# Antibody changes against a Thalassobaculum carrier domain-containing protein

The target was a carrier domain-containing protein from Thalassobaculum: MSAERFETVCAVVAETLDVDRAEIDADTCSATLPLWDSLAHLMIINAVEKRFDIVLPRRDAYTVRNVGELAGLVDRQLATGA

The starting antibody Fv, with heavy (H:) and light (L:) chains each numbered sequentially, was: VH: EVQLVESGGGLVQPGGSLRLSCAASGFTFSDYDMSWVRQAPGKGLEWVSLIGENGAITYYADSVKGRFTISRDNSKNTLYLQMNSLRAEDTAVYYCARGTFPFPGIELDVWGQGTLVTVSS VL: DIQMTQSPSSLSASVGDRVTITCQASQDDDGFLNWYQQKPGKAPKLLIYDTTNLETGVPSRFSGSGSGTDFTFTISSLQPEDIATYYCQQLDVDTFTFGQGTKVEIK

All structures and effects of sequence changes described here were inferred from computational predictions, not measured.

## H:threonine 58 to aspartate

The starting design, the first baseline, had no reliable pose, so H:Thr58 in CDR-H2 had no assignable contacts. Introducing a negative charge here ranked worse. The variant also lacked a dependable pose, leaving the reason unclear.

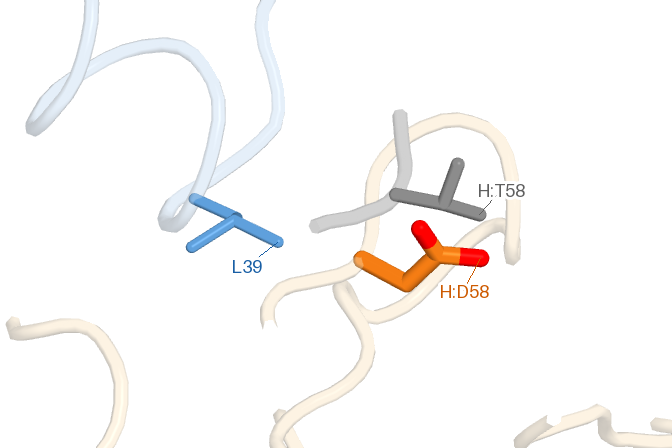
H:threonine 58 to aspartate near target Leu39, with the old side chain gray, the new one orange and target residues blue. Only one of the repeated predictions is pictured each time, with dashes for its possible hydrogen bonds; some don't hold up in repeat predictions, and the text doesn't count them.

## H:glutamate 53 to aspartate and L:aspartate 92 to glutamate

These changes shortened an acid in CDR-H2 and lengthened one in CDR-L3, neither with known partners. The pair was expected to reduce affinity despite conserving charge, and the pose remained uncertain.

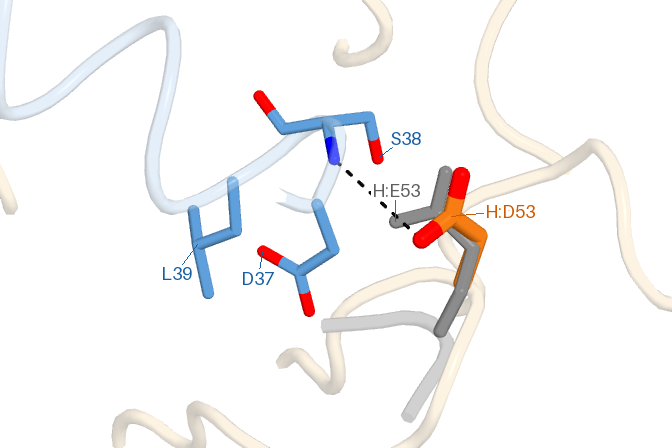
H:glutamate 53 to aspartate with target Asp37, Ser38 and Leu39.

## H:proline 104 to leucine

H:Pro104, in CDR-H3, could not yet be placed against the target. Leucine, larger and less constraining to the backbone, ranked worse, with no trustworthy contacts to explain why.

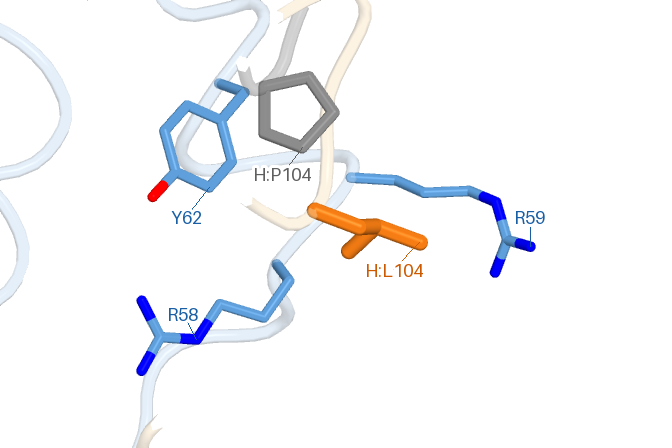
H:proline 104 to leucine near target Arg58, Arg59 and Tyr62, with the old binder laid onto the new pose.

## L:aspartate 30 to glycine and L:valine 93 to aspartate

This variant removed a charge from CDR-L1 and added one to CDR-L3, both at positions without established contacts. Predicted affinity fell. No credible pose emerged, and the two effects could not be separated.

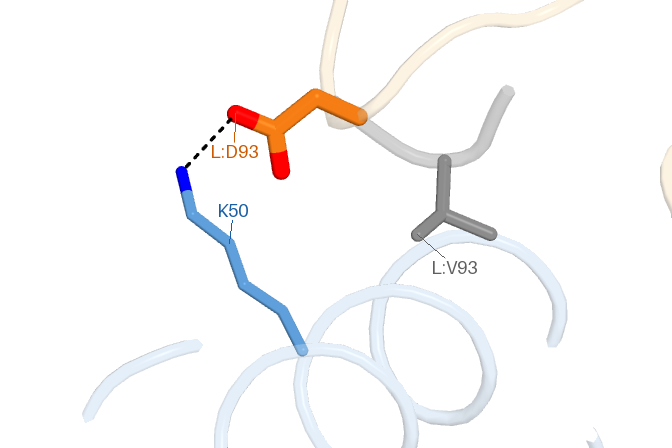
L:valine 93 to aspartate near target Lys50, with the old binder laid onto the new pose.

## H:glycine 52 to histidine and H:proline 104 to alanine

CDR-H2 gained a ring and CDR-H3 lost one, again where the old contacts were unknown. The combination ranked worse and left the binding mode unresolved.

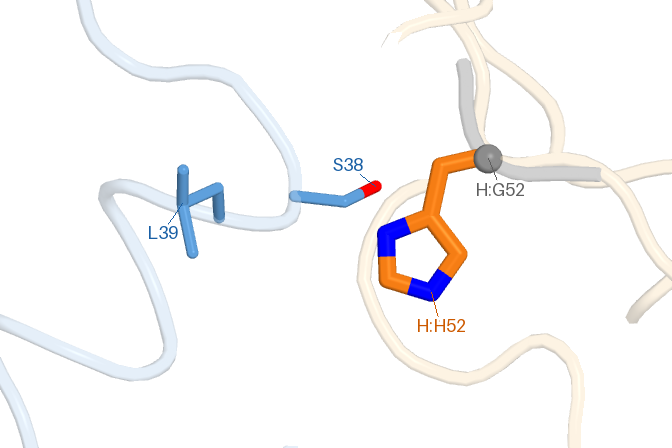
H:glycine 52 to histidine near target Ser38 and Leu39, with the old binder laid onto the new pose.

## H:glycine 52 to phenylalanine and H:asparagine 54 to aspartate

Bulk and negative charge replaced two CDR-H2 residues with no defined partners. This was expected to reduce affinity, although without a reliable pose neither change could be singled out.

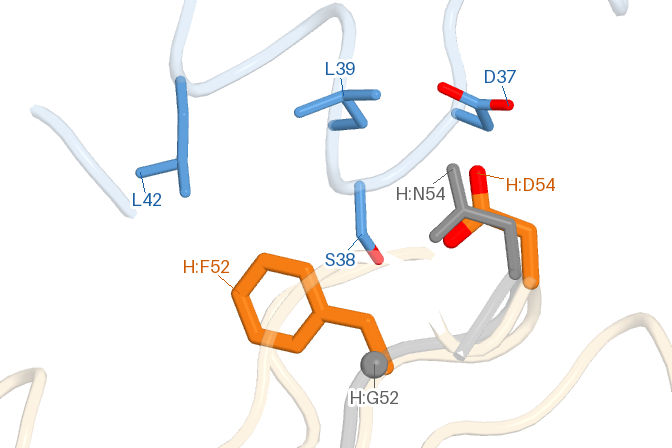
H:glycine 52 to phenylalanine and H:asparagine 54 to aspartate near target Asp37, Ser38, Leu39 and Leu42, with the old binder laid onto the new pose.

## H:alanine 56 to valine

H:Ala56, also in CDR-H2, had no assignable contacts. Valine ranked better and became the baseline. A credible pose appeared, with H:Val56 resting against Leu35 in a target loop. The extra methyl groups probably supplied a hydrophobic anchor.

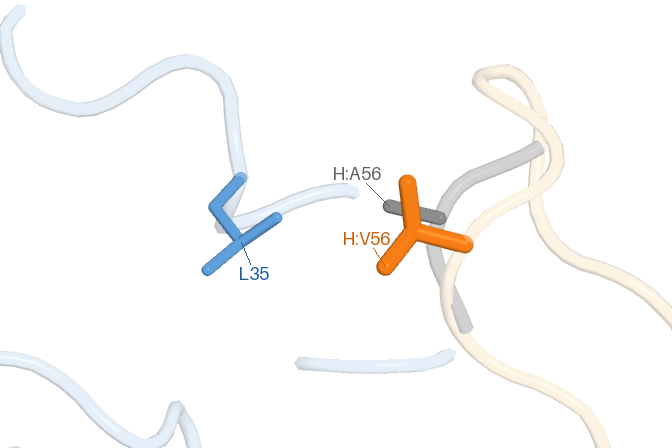
H:alanine 56 to valine with target Leu35.

## H:asparagine 54 to methionine and H:threonine 58 to alanine

H:Asn54 hydrogen-bonded to the backbone of target Pro34 and, through its own backbone, to target Asp37. H:Thr58 grazed target Leu39 and Met43.

The variant was expected to enhance affinity, and both changes were kept. H:Met54 gave up the Pro34 bond but retained the backbone bond to Asp37 and packed against that residue, while H:Ala58 only brushed Leu39. Packing may have outweighed the lost bond, though neither change was tested alone.

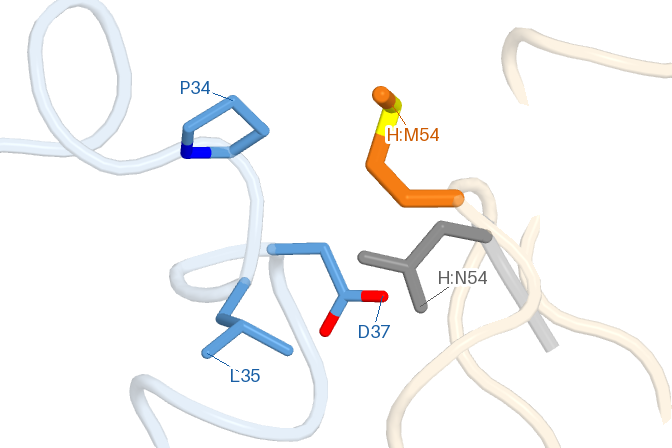
H:asparagine 54 to methionine with target Pro34, Leu35 and Asp37.

## H:valine 56 to phenylalanine and L:phenylalanine 96 to tryptophan

H:Val56 lay against target Leu35, and L:Phe96 in CDR-L3 against target Leu42. Enlarging both ranked worse. The new rings kept those partners, but H:Met54 stopped packing on target Asp37 and L:Asp29 lost its salt bridge to target Arg58. The added bulk may have shifted the fit.

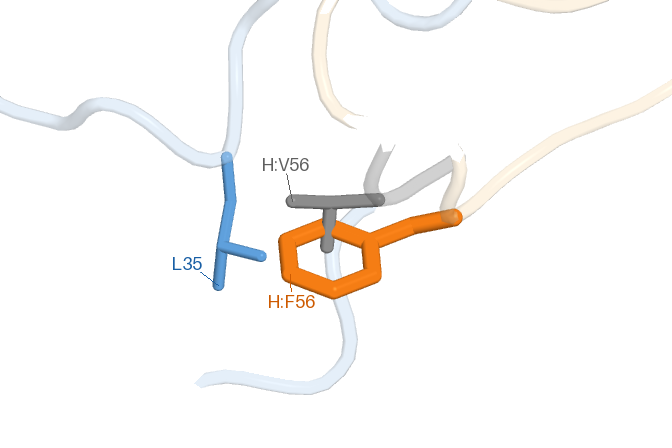
H:valine 56 to phenylalanine with target Leu35.

## H:glycine 52 to serine and L:aspartate 29 to leucine

H:Gly52 lightly touched target Asp37 and Leu39, while L:Asp29 in CDR-L1 paired with target Arg58. Predicted affinity dropped sharply, and the pose became unreliable. Leucine could not form the salt bridge, and serine may have crowded a tight spot.

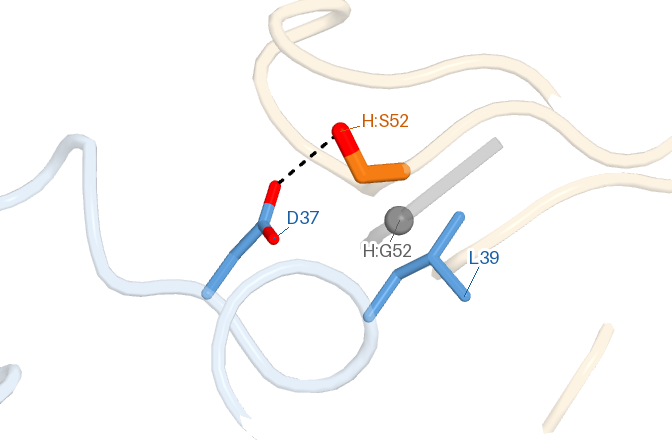
H:glycine 52 to serine with target Asp37 and Leu39.

## H:phenylalanine 101 to lysine and L:glycine 31 to tyrosine

H:Phe101 in CDR-H3 packed against target Ser38, and L:Gly31 in CDR-L1 skimmed target Arg58. This variant ranked far worse and had no dependable pose. A charge in a packing position or a ring crowding Arg58 could have been responsible.

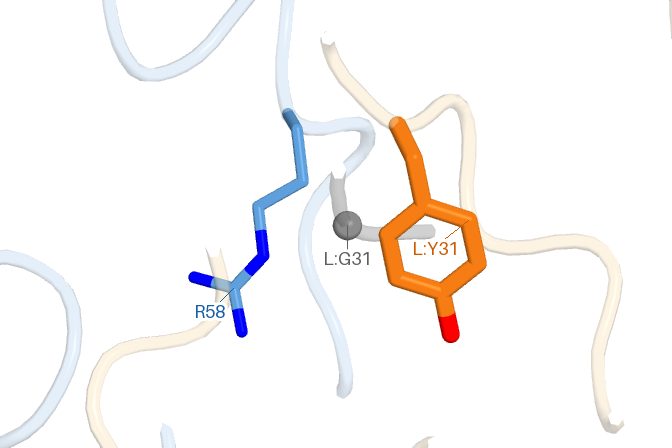
L:glycine 31 to tyrosine with target Arg58.

## H:glycine 52 to threonine, H:proline 104 to tryptophan and L:phenylalanine 96 to methionine

H:Gly52 sat just beside target Asp37 and Leu39, H:Pro104 had no consistent partner, and L:Phe96 leaned on target Leu42. Together the changes were expected to reduce affinity greatly, and the pose was lost. Every replacement of H:Gly52 had fared poorly, suggesting little room there, but each came with other changes.

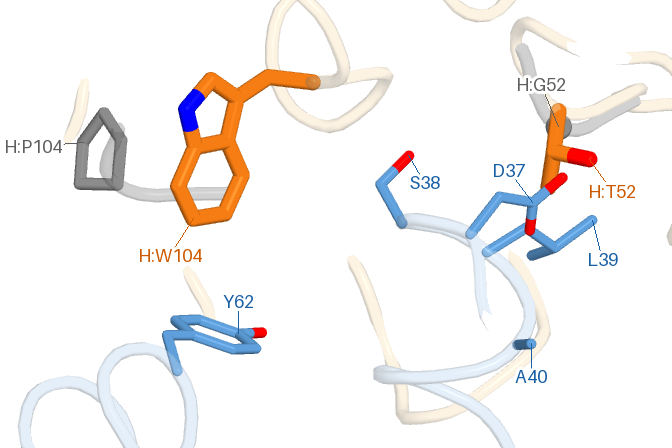
H:proline 104 to tryptophan and H:glycine 52 to threonine near target Asp37, Ser38, Leu39, Ala40 and Tyr62, with the variant laid onto the earlier pose.

## H:glutamate 53 to arginine

H:Glu53 hydrogen-bonded to the side chain and backbone of target Ser38. It also packed against target Asp37 and made a backbone hydrogen bond to it, despite their like charges.

Arginine ranked far worse, with no reliable pose. The Ser38 bonds probably mattered more than the repulsion: a carboxylate can accept hydrogen bonds near the start of a helix, whereas arginine's side chain is a donor.

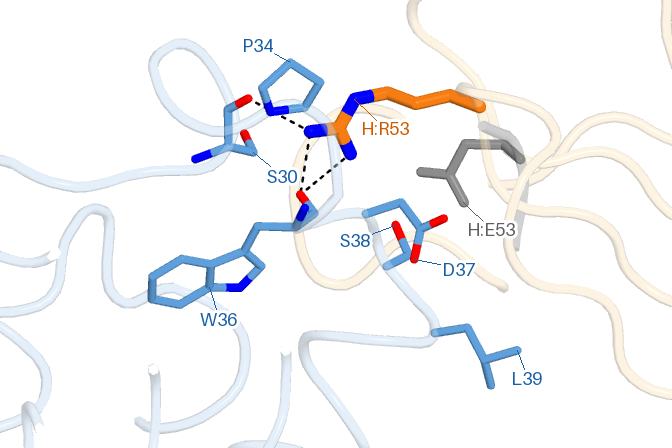
H:glutamate 53 to arginine with target Pro34, Trp36, Asp37, Ser38 and Leu39.

## H:phenylalanine 101 to isoleucine and H:proline 104 to glycine

H:Phe101 rested on target Ser38, while H:Pro104 made no lasting contact. The pair was expected to enhance affinity and became the baseline.

H:Ile101 reached target Leu39 and Leu42 as well as Ser38, and H:Gly104 grazed target Leu42, Arg58 and Tyr62. H:Phe103 gained packing on target Arg59, although L:Asp92 lost a salt bridge to Arg58. A branched side chain and a more flexible loop may together have fitted the helices more closely.

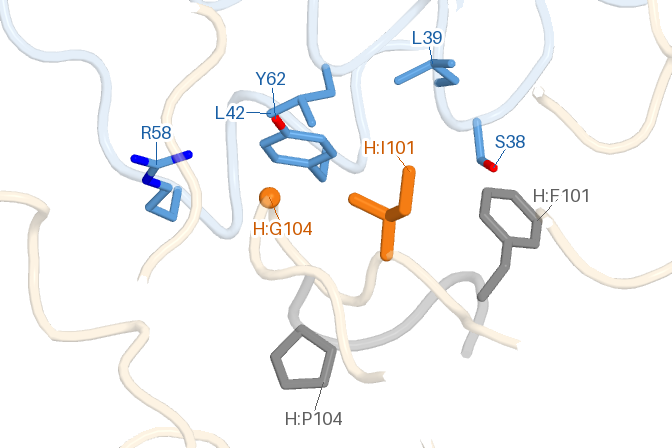
H:phenylalanine 101 to isoleucine and H:proline 104 to glycine with target Ser38, Leu39, Leu42, Arg58 and Tyr62, with the old binder laid onto the new pose.

## H:glycine 104 to tryptophan

H:Gly104 made only glancing contact with target Leu42, Arg58 and Tyr62. Tryptophan ranked far worse. It packed against Arg58, but H:Ile101 lost target Leu39 and H:Met54 lost target Pro34. The ring probably wedged the surfaces apart, consistent with leucine's earlier poor showing here.

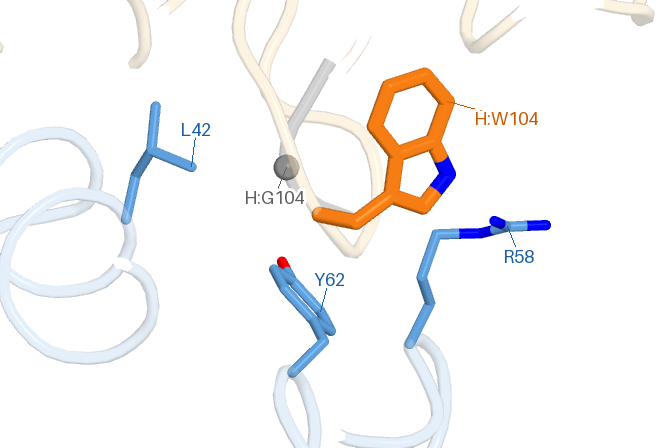
H:glycine 104 to tryptophan with target Leu42, Arg58 and Tyr62.

## L:aspartate 30 to glycine

L:Asp30 only brushed target Arg58. Removing its side chain left predicted affinity essentially unchanged, and the baseline stayed. Glycine kept the faint contact, while H:Ile101 lost its packing on target Ser38. This acid apparently contributed little.

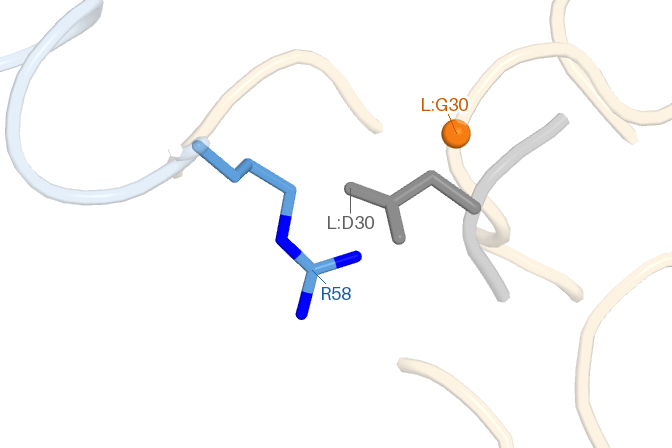
L:aspartate 30 to glycine with target Arg58.

## H:methionine 54 to asparagine and H:proline 102 to glycine

H:Met54 packed against target Pro34 and Asp37, with a backbone hydrogen bond to the latter. H:Pro102 in CDR-H3 had no stable partner.

The variant ranked worse. H:Asn54 regained its bond to the Pro34 backbone and kept the Asp37 contacts. H:Gly102 skimmed target Tyr62, and H:Ile101 traded target Leu39 for Tyr62. Losing hydrophobic packing on Pro34 and Leu39 may explain the decline.

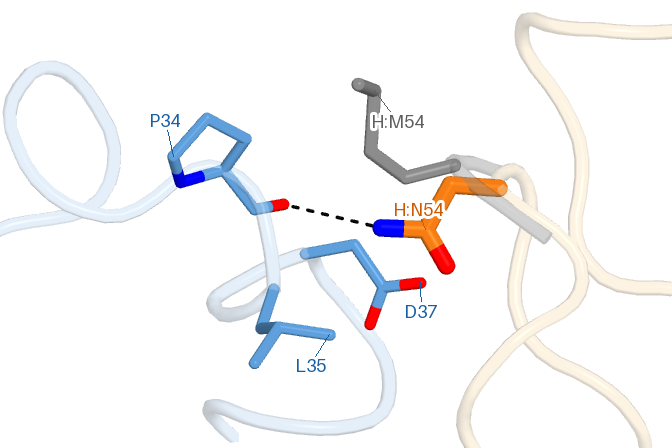
H:methionine 54 to asparagine with target Pro34, Leu35 and Asp37.

## H:aspartate 33 to proline, H:proline 102 to glycine and L:aspartate 30 to glycine

H:Asp33 in CDR-H1 grazed target Ser38, H:Pro102 had no regular contact, and L:Asp30 lay lightly against target Arg58. This combination was expected to enhance affinity and was kept.

H:Pro33 and L:Gly30 retained those faint contacts, and H:Gly102 brushed target Tyr62, so the contacts did not explain the gain. Altered loop shape was a possibility. With H:Met54 present, H:Gly102 was at least tolerated.

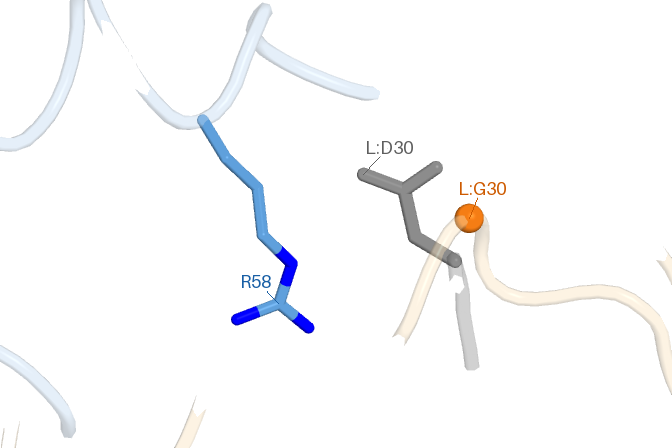
L:aspartate 30 to glycine with target Arg58.

## The resulting design and the target's preferences

That last variant was the best overall. It ranked far better than the start, with moderate confidence in its predicted interface, and carried H:Pro33, H:Met54, H:Val56, H:Ala58, H:Ile101, H:Gly102, H:Gly104 and L:Gly30.

Its sequence was: VH: EVQLVESGGGLVQPGGSLRLSCAASGFTFSDYPMSWVRQAPGKGLEWVSLIGEMGVIAYYADSVKGRFTISRDNSKNTLYLQMNSLRAEDTAVYYCARGTIGFGGIELDVWGQGTLVTVSS VL: DIQMTQSPSSLSASVGDRVTITCQASQDDGGFLNWYQQKPGKAPKLLIYDTTNLETGVPSRFSGSGSGTDFTFTISSLQPEDIATYYCQQLDVDTFTFGQGTKVEIK

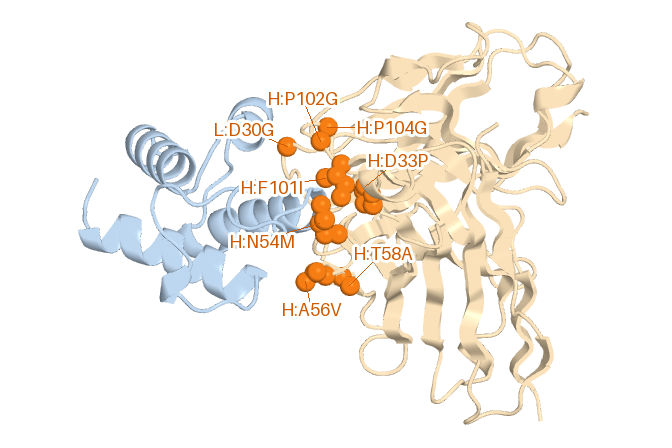
The final complex, with the target pale blue, the binder pale orange and side chains that differ from the start as orange spheres.

The predictions favored aliphatic side chains over the target's helical patch: H:Leu50, H:Ile57 and H:Ile101 on Leu39, H:Ile101, H:Ile106 and L:Val93 on Leu42, and H:Ile57 and L:Val93 on Met43. The adjoining target loop suited moderate hydrophobic bulk, with H:Met54 on Pro34 and Asp37, and H:Val56 on Leu35.

The main polar anchor was H:Glu53, bonded to target Ser38 and Asp37. Elsewhere, L:Asp94 paired with target Lys50, L:Phe32 lay against target Arg58, and H:Phe103 covered target Arg58, Arg59 and Tyr62, though these three binder positions were never varied.

The predictions favored keeping H:Gly104 small and avoiding charge reversal at H:Glu53. Less certainly, because the changes came in combinations, they argued against any side chain at H:Gly52, charge at H:Ile101 or L:Val93, loss of L:Asp29, and larger side chains at H:Val56, L:Gly31 or L:Phe96.